# Tuning a minibinder against bacterial archease

The target is bacterial archease: MKAHFETFDTTADVGITVYGENLKDIFGQAAIGLFSFITNIKKLDTKISKSLEINADSYENLLINWLNELIFLFDTEGFVGKDIKIKELSETKLIAMIKGDFFNEKKHSRGVLIKAATYHKLKLEKKNNGWMATILFDI

The starting minibinder is: DEEAFLAELKAPYRLALDRYAAAQRRRGRRRGRMTPEERAAYELMLAFRELFREYRRYRAYRRER

Here is the predicted structure of the unmutated complex.
Amino acid sequence: MKAHFETFDTTADVGITVYGENLKDIFGQAAIGLFSFITNIKKLDTKISKSLEINADSYENLLINWLNELIFLFDTEGFVGKDIKIKELSETKLIAMIKGDFFNEKKHSRGVLIKAATYHKLKLEKKNNGWMATILFDI
Amino acid sequence: DEEAFLAELKAPYRLALDRYAAAQRRRGRRRGRMTPEERAAYELMLAFRELFREYRRYRAYRRER
Repeated sequence: MKAHFETFDTTADVGITVYGENLKDIFGQAAIGLFSFITNIKKLDTKISKSLEINADSYENLLINWLNELIFLFDTEGFVGKDIKIKELSETKLIAMIKGDFFNEKKHSRGVLIKAATYHKLKLEKKNNGWMATILFDI
Repeated sequence: DEEAFLAELKAPYRLALDRYAAAQRRRGRRRGRMTPEERAAYELMLAFRELFREYRRYRAYRRER
């Protein structure tokens, strides 16, 4: 299954459904989906690189910790990612390199204000021809 | 010194986020009632996020004057 994501929204939430051949695809596309809510990332410069290590005790917890770390970086530094490379991924650890830029109101459109990634209706499932995940974000 | 002040707020914001995430994990995939302590962590997290957003807006305004 080709790596991609689809967005949806409700009154109190926005969400993504993510598809890929493997879990690295899922984690990468989930991050892109999150940043795509925050701003139009198609023309985002990739002037800044960040390396992240995320730890958890399961893939589901790792996915939520990953997305909440990205929200943290945006909230505290204004960092928005465009190119995501998942370098290592196991049930307990993710190492990623993210290229992007700092949000600038003169250059970048303002999107949705994301409060947190949630466990509400969280799915992370192996399919016959790949993987699928569904994540809801509080707004 | 506004930049130094807000940099010092990252640690307590991280703690608030971690407590909220732990509460979410304990409740699983459903929206349950938060305990008063868990709700306090959530509300504090939201307050820090607003503060950081206003700080970034303020910085952008000053640089372009």

Every structure and effect described here comes from a computational prediction, not a measurement.

## 1. L17A

L17A versus the starting design, our initial template: predicted binding is about equivalent. L17, in the binder's first helix, rests against target N68, whereas the shorter alanine makes no lasting contact. The leucine apparently contributes little, but removing it gains nothing, so it stays.

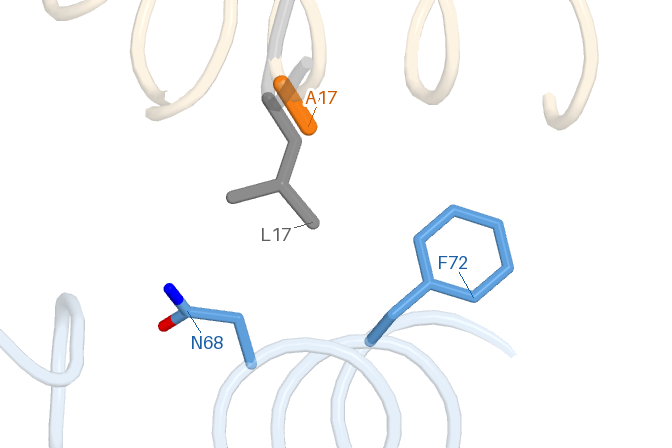
L17A beside target N68 and F72, with the old side chain in gray, the new one in orange and target residues in blue. The close-ups each come from a single predicted structure, whose polar contacts are dashed; only those that persist from model to model count as bonds in the text.

## 2. E64S

With E64S installed, the design is expected to bind about as well as the template. E64, at the end of the binder's second helix, forms a salt bridge with target K106, which serine only grazes. Exposed charge pairs compete with water, which may explain why this one is dispensable. The template is unchanged.

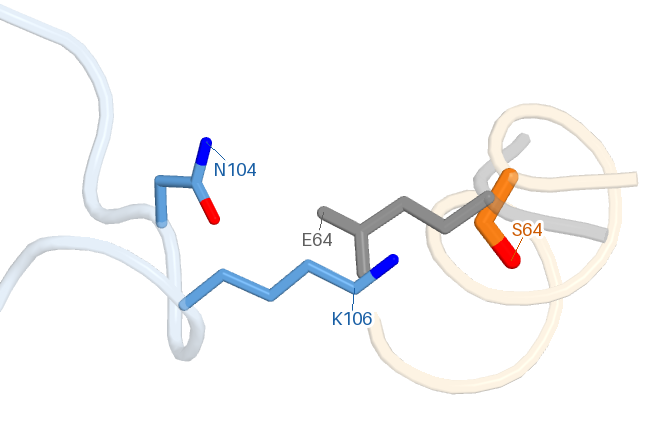
E64S with target N104 and K106.

## 3. R14H, Y20G and R31A

Introduced together, R14H, Y20G and R31A are a predicted setback for binding and are dropped. In the template's first helix, R14 pairs with target E69 and lies against F72, while Y20 rests on target A116 and hydrogen-bonds to D138. Binder R31, in the loop, only brushes target H120.

The variant cannot be placed reliably on the target. Losing the two helix side chains plausibly matters most, though their effects are not separated.

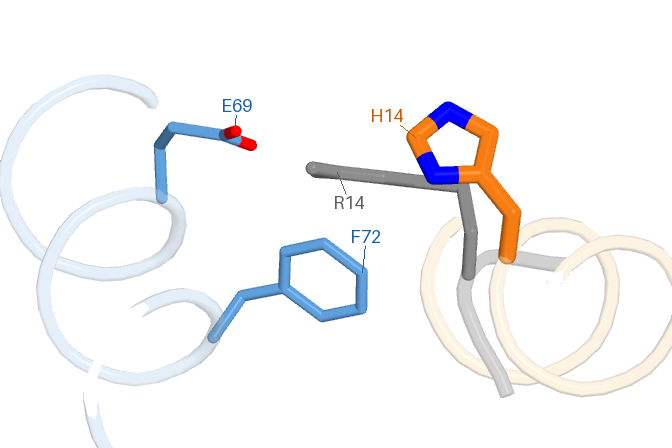
R14H with target E69 and F72.

## 4. R29W

With R29W introduced, computed affinity holds roughly steady. The binder's loop arginine forms a salt bridge with target E60 and both touches L122 and hydrogen-bonds to its backbone. Tryptophan merely skims target Y119 and H120. The contacts do not explain why giving up so much costs so little. The template keeps R29.

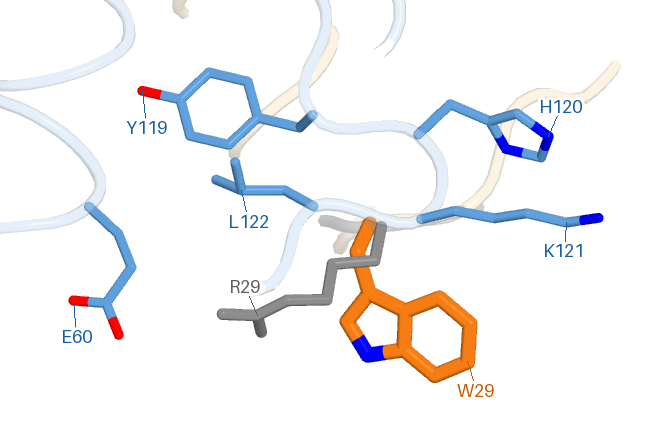
R29W with target E60, Y119, H120, K121 and L122.

## 5. L17F

The calculations indicate that L17F favors complex formation. Where the binder's leucine reaches only target N68, phenylalanine lies against N68, I71 and F72. Its broad ring probably covers a nonpolar patch on this target helix that neither leucine nor alanine uses well. F17 joins the template.

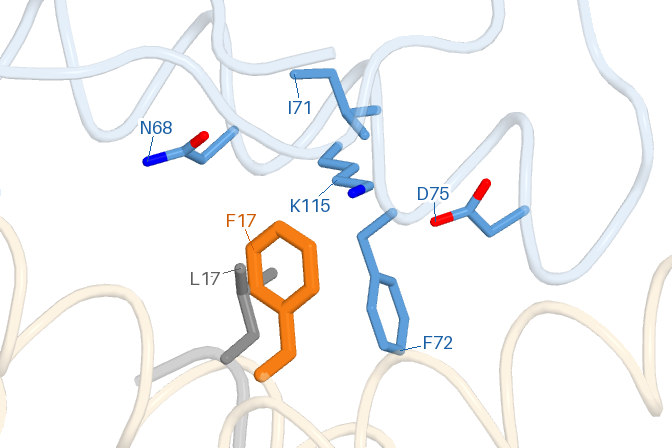
L17F with target N68, I71, F72, D75 and K115.

## 6. Y42H

Y42H is predicted to strengthen binding and is carried forward. Y42, in the binder's second helix, leans on target K115 and hydrogen-bonds to it, while the smaller histidine hardly reaches that lysine. The gain thus comes with less contact, and the interactions offer no clear reason for it.

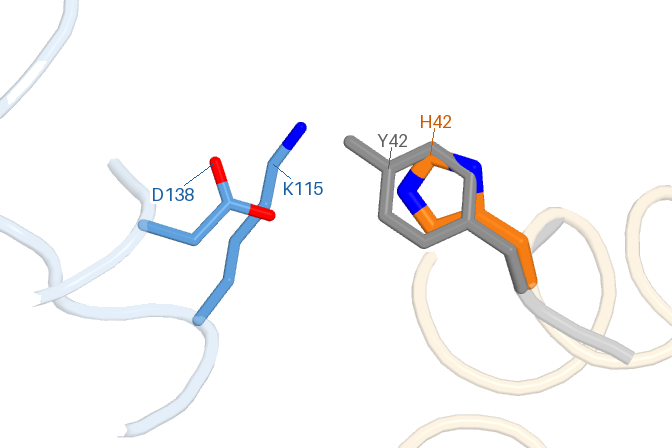
Y42H with target K115 and D138.

## 7. G28P and R49P

G28P plus R49P versus the template: much weaker predicted binding, so neither is kept. Binder G28 sits in the loop, just within reach of target Y119 and H120. Binder R49 does much more, forming a salt bridge with target D75, lying along K115 and hydrogen-bonding to the backbone of I114.

No dependable binding arrangement emerges for the variant. Proline cannot supply arginine's charge or hydrogen bonds and may kink the second helix, making R49P the likelier culprit, although a stiffened loop could contribute.

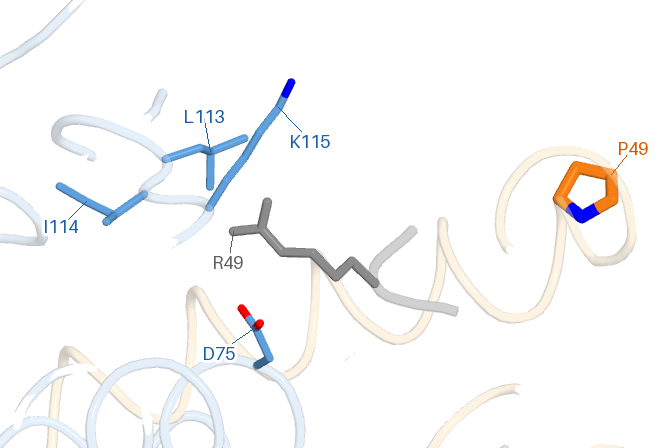
R49P with target D75, L113, I114 and K115, the variant overlaid on the earlier design's pose.

## 8. F17Y and F52L

With F17Y and F52L installed, the design is expected to be a far poorer binder, and the template stands. Binder F17 covers target N68, I71 and F72, while binder F52, on the second helix, meets target D75 and T76.

The variant's position is uncertain. Tyrosine might push a hydroxyl into a nonpolar contact, or leucine might fail to fill the space left by a ring.

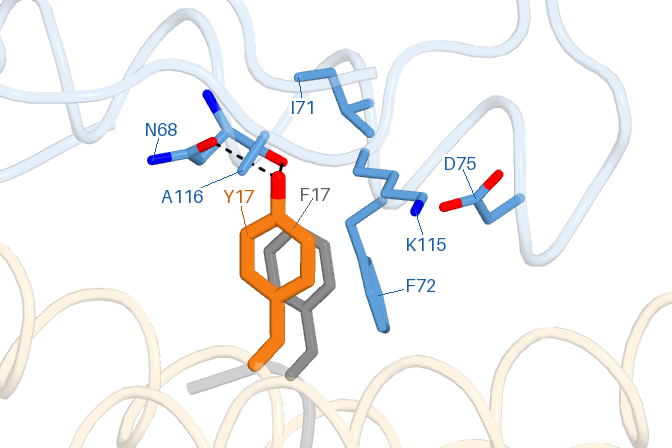
F17Y with target N68, I71, F72 and nearby residues.

## 9. R14L, L46A and R53N

Introduced into the template, R14L, L46A and R53N are a major setback for predicted binding and are discarded. Binder R14 normally engages target E69 and F72, while L46 and R53 on the binder's second helix rest on target K115 and L113, respectively.

The variant has no trustworthy placement. Removing a salt bridge and shortening two contacting side chains may loosen both helices at once.

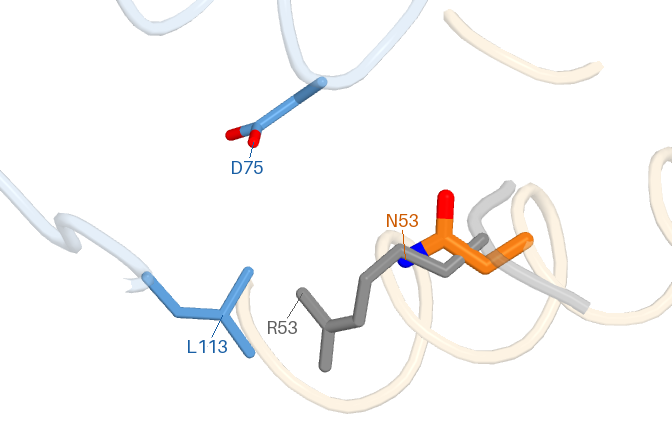
R53N with target D75 and L113, the variant overlaid on the earlier design's pose.

## 10. A21Y and R49S

With A21Y and R49S introduced, computed affinity falls sharply, so the template is retained. On the first helix, tyrosine reaches target I64, where alanine only grazed N68. Binder S49 hydrogen-bonds to target D75 but lacks arginine's salt bridge and its contacts with target I114 and K115. Binder R56 also settles against target D75.

The new contacts evidently do not compensate. Both variants lacking R49 fare badly, suggesting that its length and charge matter, though neither changes it alone.

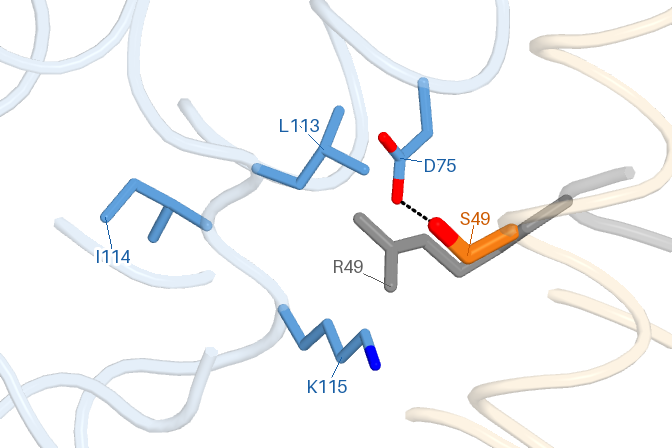
R49S with target D75, L113, I114 and K115.

## 11. A21V, Q24N and L51R

The calculations indicate that A21V, Q24N and L51R together favor the complex, and all three enter the template. Valine turns a glancing contact with target N68 into a snug one. Binder N24, like the glutamine before it, only skims the region around target T118, Y119 and D138. Binder position 51 makes no steady contact either way, while binder K10 gains one with target F72.

A little more nonpolar bulk at position 21 may help, but the credit belongs to the group.

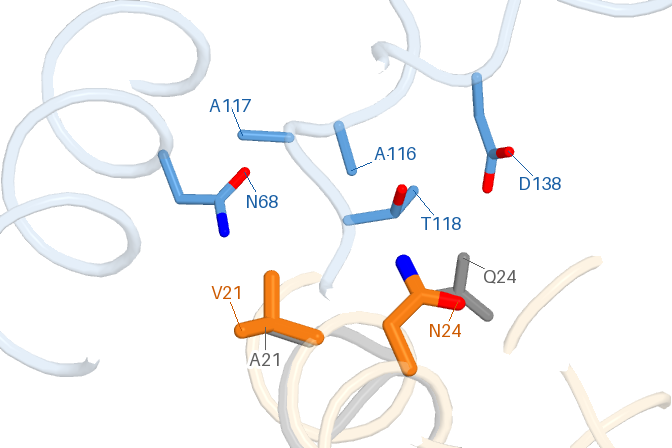
Q24N and A21V with target N68, A116, A117, T118 and D138.

## 12. R29P

R29P weakens predicted binding and is not adopted here. In this template, binder R29 forms a salt bridge with target E60 and backbone-mediated hydrogen bonds with H120, K121 and L122. Proline keeps only a light touch on target H120.

Binder M45 gains contact with target K115, but binder R25, L46 and R57 lose their links to target D57, K115 and E105, respectively. Since tryptophan was tolerated earlier, the cost may lie in how proline reshapes this particular template more than in the lost charge.

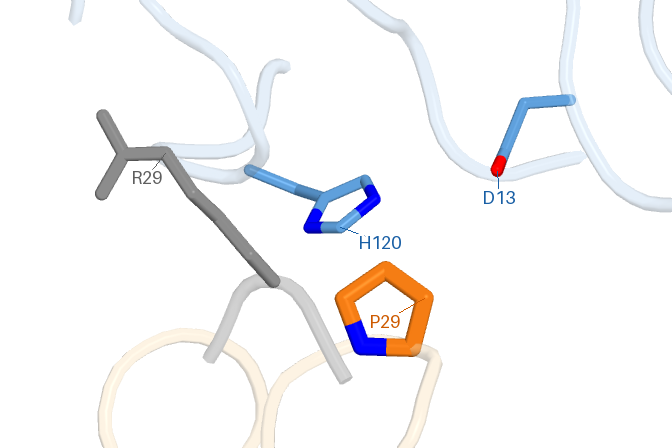
R29P with target D13 and H120, the old binder overlaid on the new pose.

## 13. R27A, R29P and R56T

R27A, R29P and R56T versus the template: stronger predicted binding, and all are carried forward. Binder position 27 has no steady target contact before or after. P29 again gives up arginine's polar network, but now sits against target H120. On the second helix, T56 touches target E77, replacing arginine's contact with G78 and hydrogen bonds to the F74 and D75 backbones.

Binder K10 and H42 gain contacts with target E77 and K115, while binder F17, V21 and R25 lose links to target F72, N68 and D57. Binder E38 also approaches the like-charged target D138. This mixed picture does not explain the gain, but a replacement that hurts alone can clearly belong to a favorable combination.

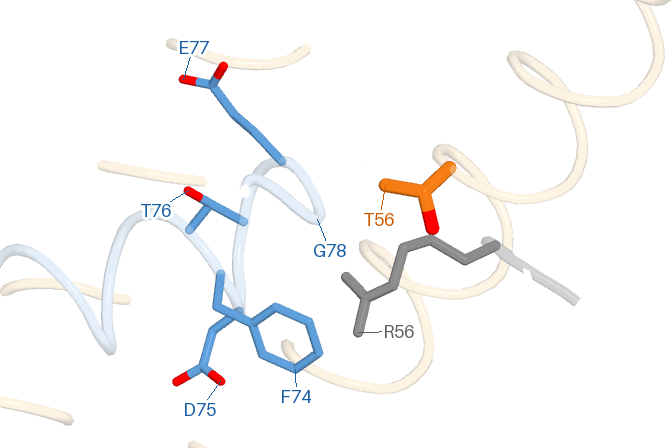
R56T with target F74, D75, T76, E77 and G78.

## 14. F17L, N24T and R31F

With F17L, N24T and R31F installed, the design is expected to bind less well, and the template stays. Leucine touches target F72 but gives up N68 and I71. Threonine improves on asparagine's faint contacts, meeting target T118 and H120 and hydrogen-bonding to the Y119 backbone. Binder position 31 remains unengaged.

Elsewhere, binder V21 and R30 reach target Y119 and H120, while binder K10 and Y20 lose packing against target E77 and K115. Given variant 5, removing the F17 ring is a likely cause of the decline.

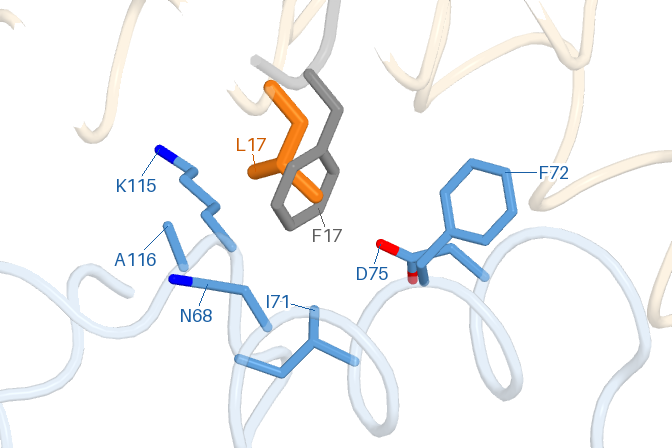
F17L with target N68, I71, F72 and nearby residues.

## 15. R14E, R25E and R63Q

Introduced together, R14E, R25E and R63Q are a severe predicted setback and are rejected. In the template, R14 pairs with target E69 and touches F72, R25 rests on target Y119, and R63 only brushes target F102.

The modelled complex is too uncertain to read. Still, the first helix faces an acidic stretch of the target, including D57 and E69, so two charge reversals plausibly turn attraction into repulsion.

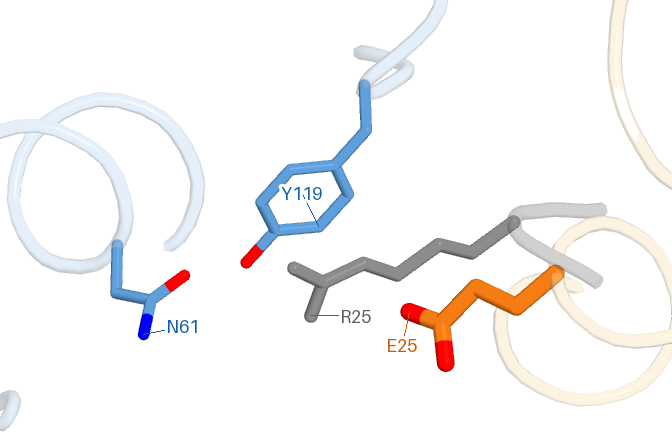
R25E with target N61 and Y119, the variant overlaid on the earlier design's pose.

## 16. R53L and T56K

With R53L and T56K introduced, computed affinity rises, and both join the template. Binder R53 sits near the like-charged target R110, whereas leucine is uncharged and rests against target D75. Lysine trades threonine's contact with target E77 for a hydrogen bond to the D75 backbone.

The binder also shifts: its N24 hydrogen-bonds to the target Y119 backbone and its R25 regains target D57, while its K10 and Y20 let go of target E77 and K115. Reduced repulsion and new hydrogen bonds may both contribute.

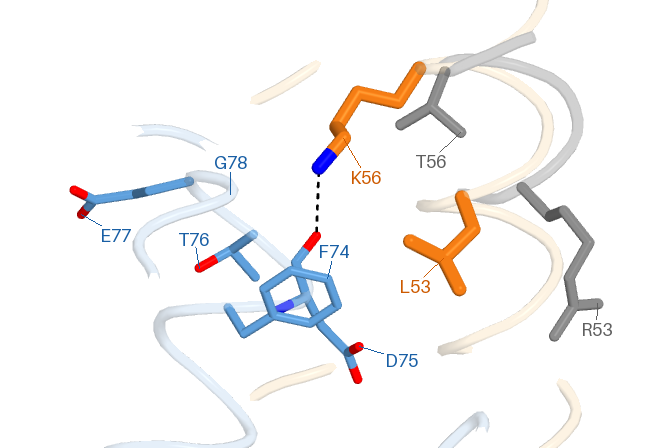
T56K and R53L with target F74 through G78, the old binder overlaid on the new pose.

## 17. Y13R

The calculations indicate that Y13R strongly disfavors the complex, so Y13 stays. This tyrosine on the binder's first helix spreads across target F72, D75 and T76 and hydrogen-bonds to D75. Arginine retains target F72 and forms a salt bridge with D75, but loses the broader packing. A charge pair apparently cannot substitute for the fitted ring, perhaps partly because binder R49 already pairs with that aspartate.

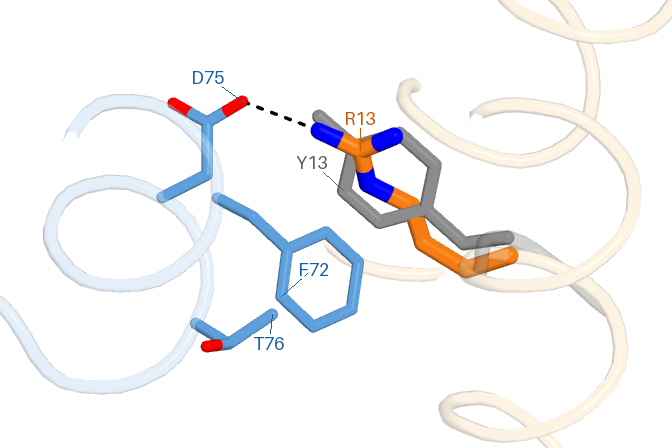
Y13R with target F72, D75 and T76.

## 18. D1S and N24S

D1S and N24S leave predicted binding essentially unchanged and are not carried forward. The binder's first residue has no steady target contact in either form. At position 24, serine preserves asparagine's contact and backbone hydrogen bond with target Y119. It loses target T118, but binder Y20 picks that up, which may even out the exchange.

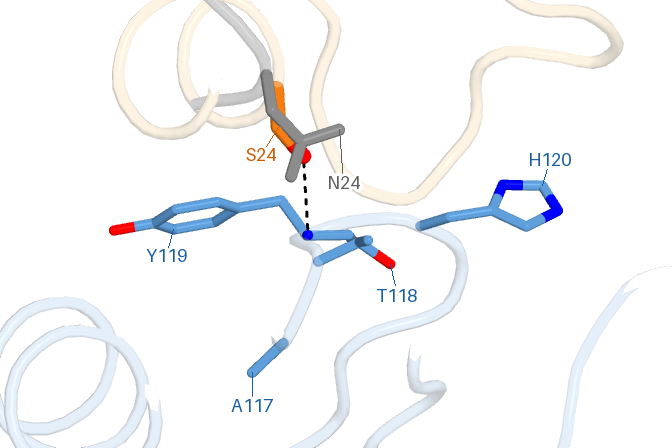
N24S with target A117, T118, Y119 and H120.

## The resulting design

The best design overall is variant 16: DEEAFLAELKAPYRLAFDRYVAANRRAGPRRGRMTPEERAAHELMLAFRERFLEYKRYRAYRRER

It carries L17F, A21V, Q24N, R27A, R29P, Y42H, L51R, R53L and R56K. It is predicted to bind far better than the starting design, and its interface is modelled with confidence.

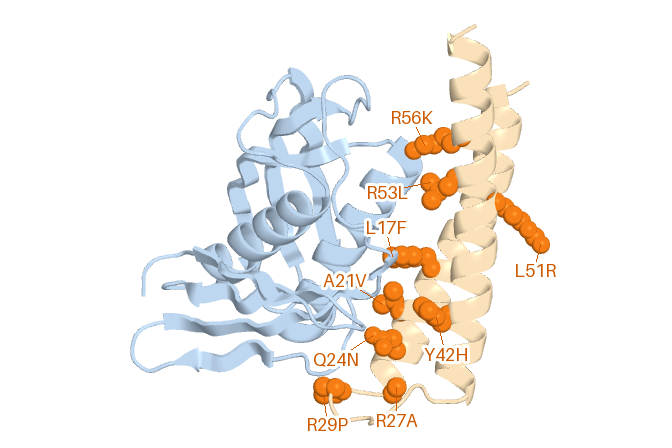
The final complex, with the target in pale blue, the binder in pale orange and side chains that differ from the start as orange spheres.

## What archease wants from a binder

The predictions favor aromatic rings against the target helix spanning N68 to T76. The clearest evidence, from single replacements, supports tyrosine at binder position 13, covering target F72, D75 and T76, and phenylalanine at 17, covering target N68, I71, F72 and A116. Binder Y20, L46 and F52 extend this packing to target A116, K115 and T76, though they are only tested in groups.

Around that core, the predictions favor arginines at binder positions 14, 25 and 49, facing target E69, D57 and D75. Leucine at 53 and lysine at 56 are favored as a pair beside target D75. Histidine is preferred to tyrosine at 42 and ends up hydrogen-bonded to target D138, while a small polar side chain at 24 can reach the target Y119 backbone. Binder positions 1 and 64 appear tolerant, and the value of proline at 29 depends on its companions.

The predictions argue against acidic replacements on the first helix's binding face, proline within the second helix, stripping back several contacting side chains at once, and trading the Y13 ring for a salt bridge.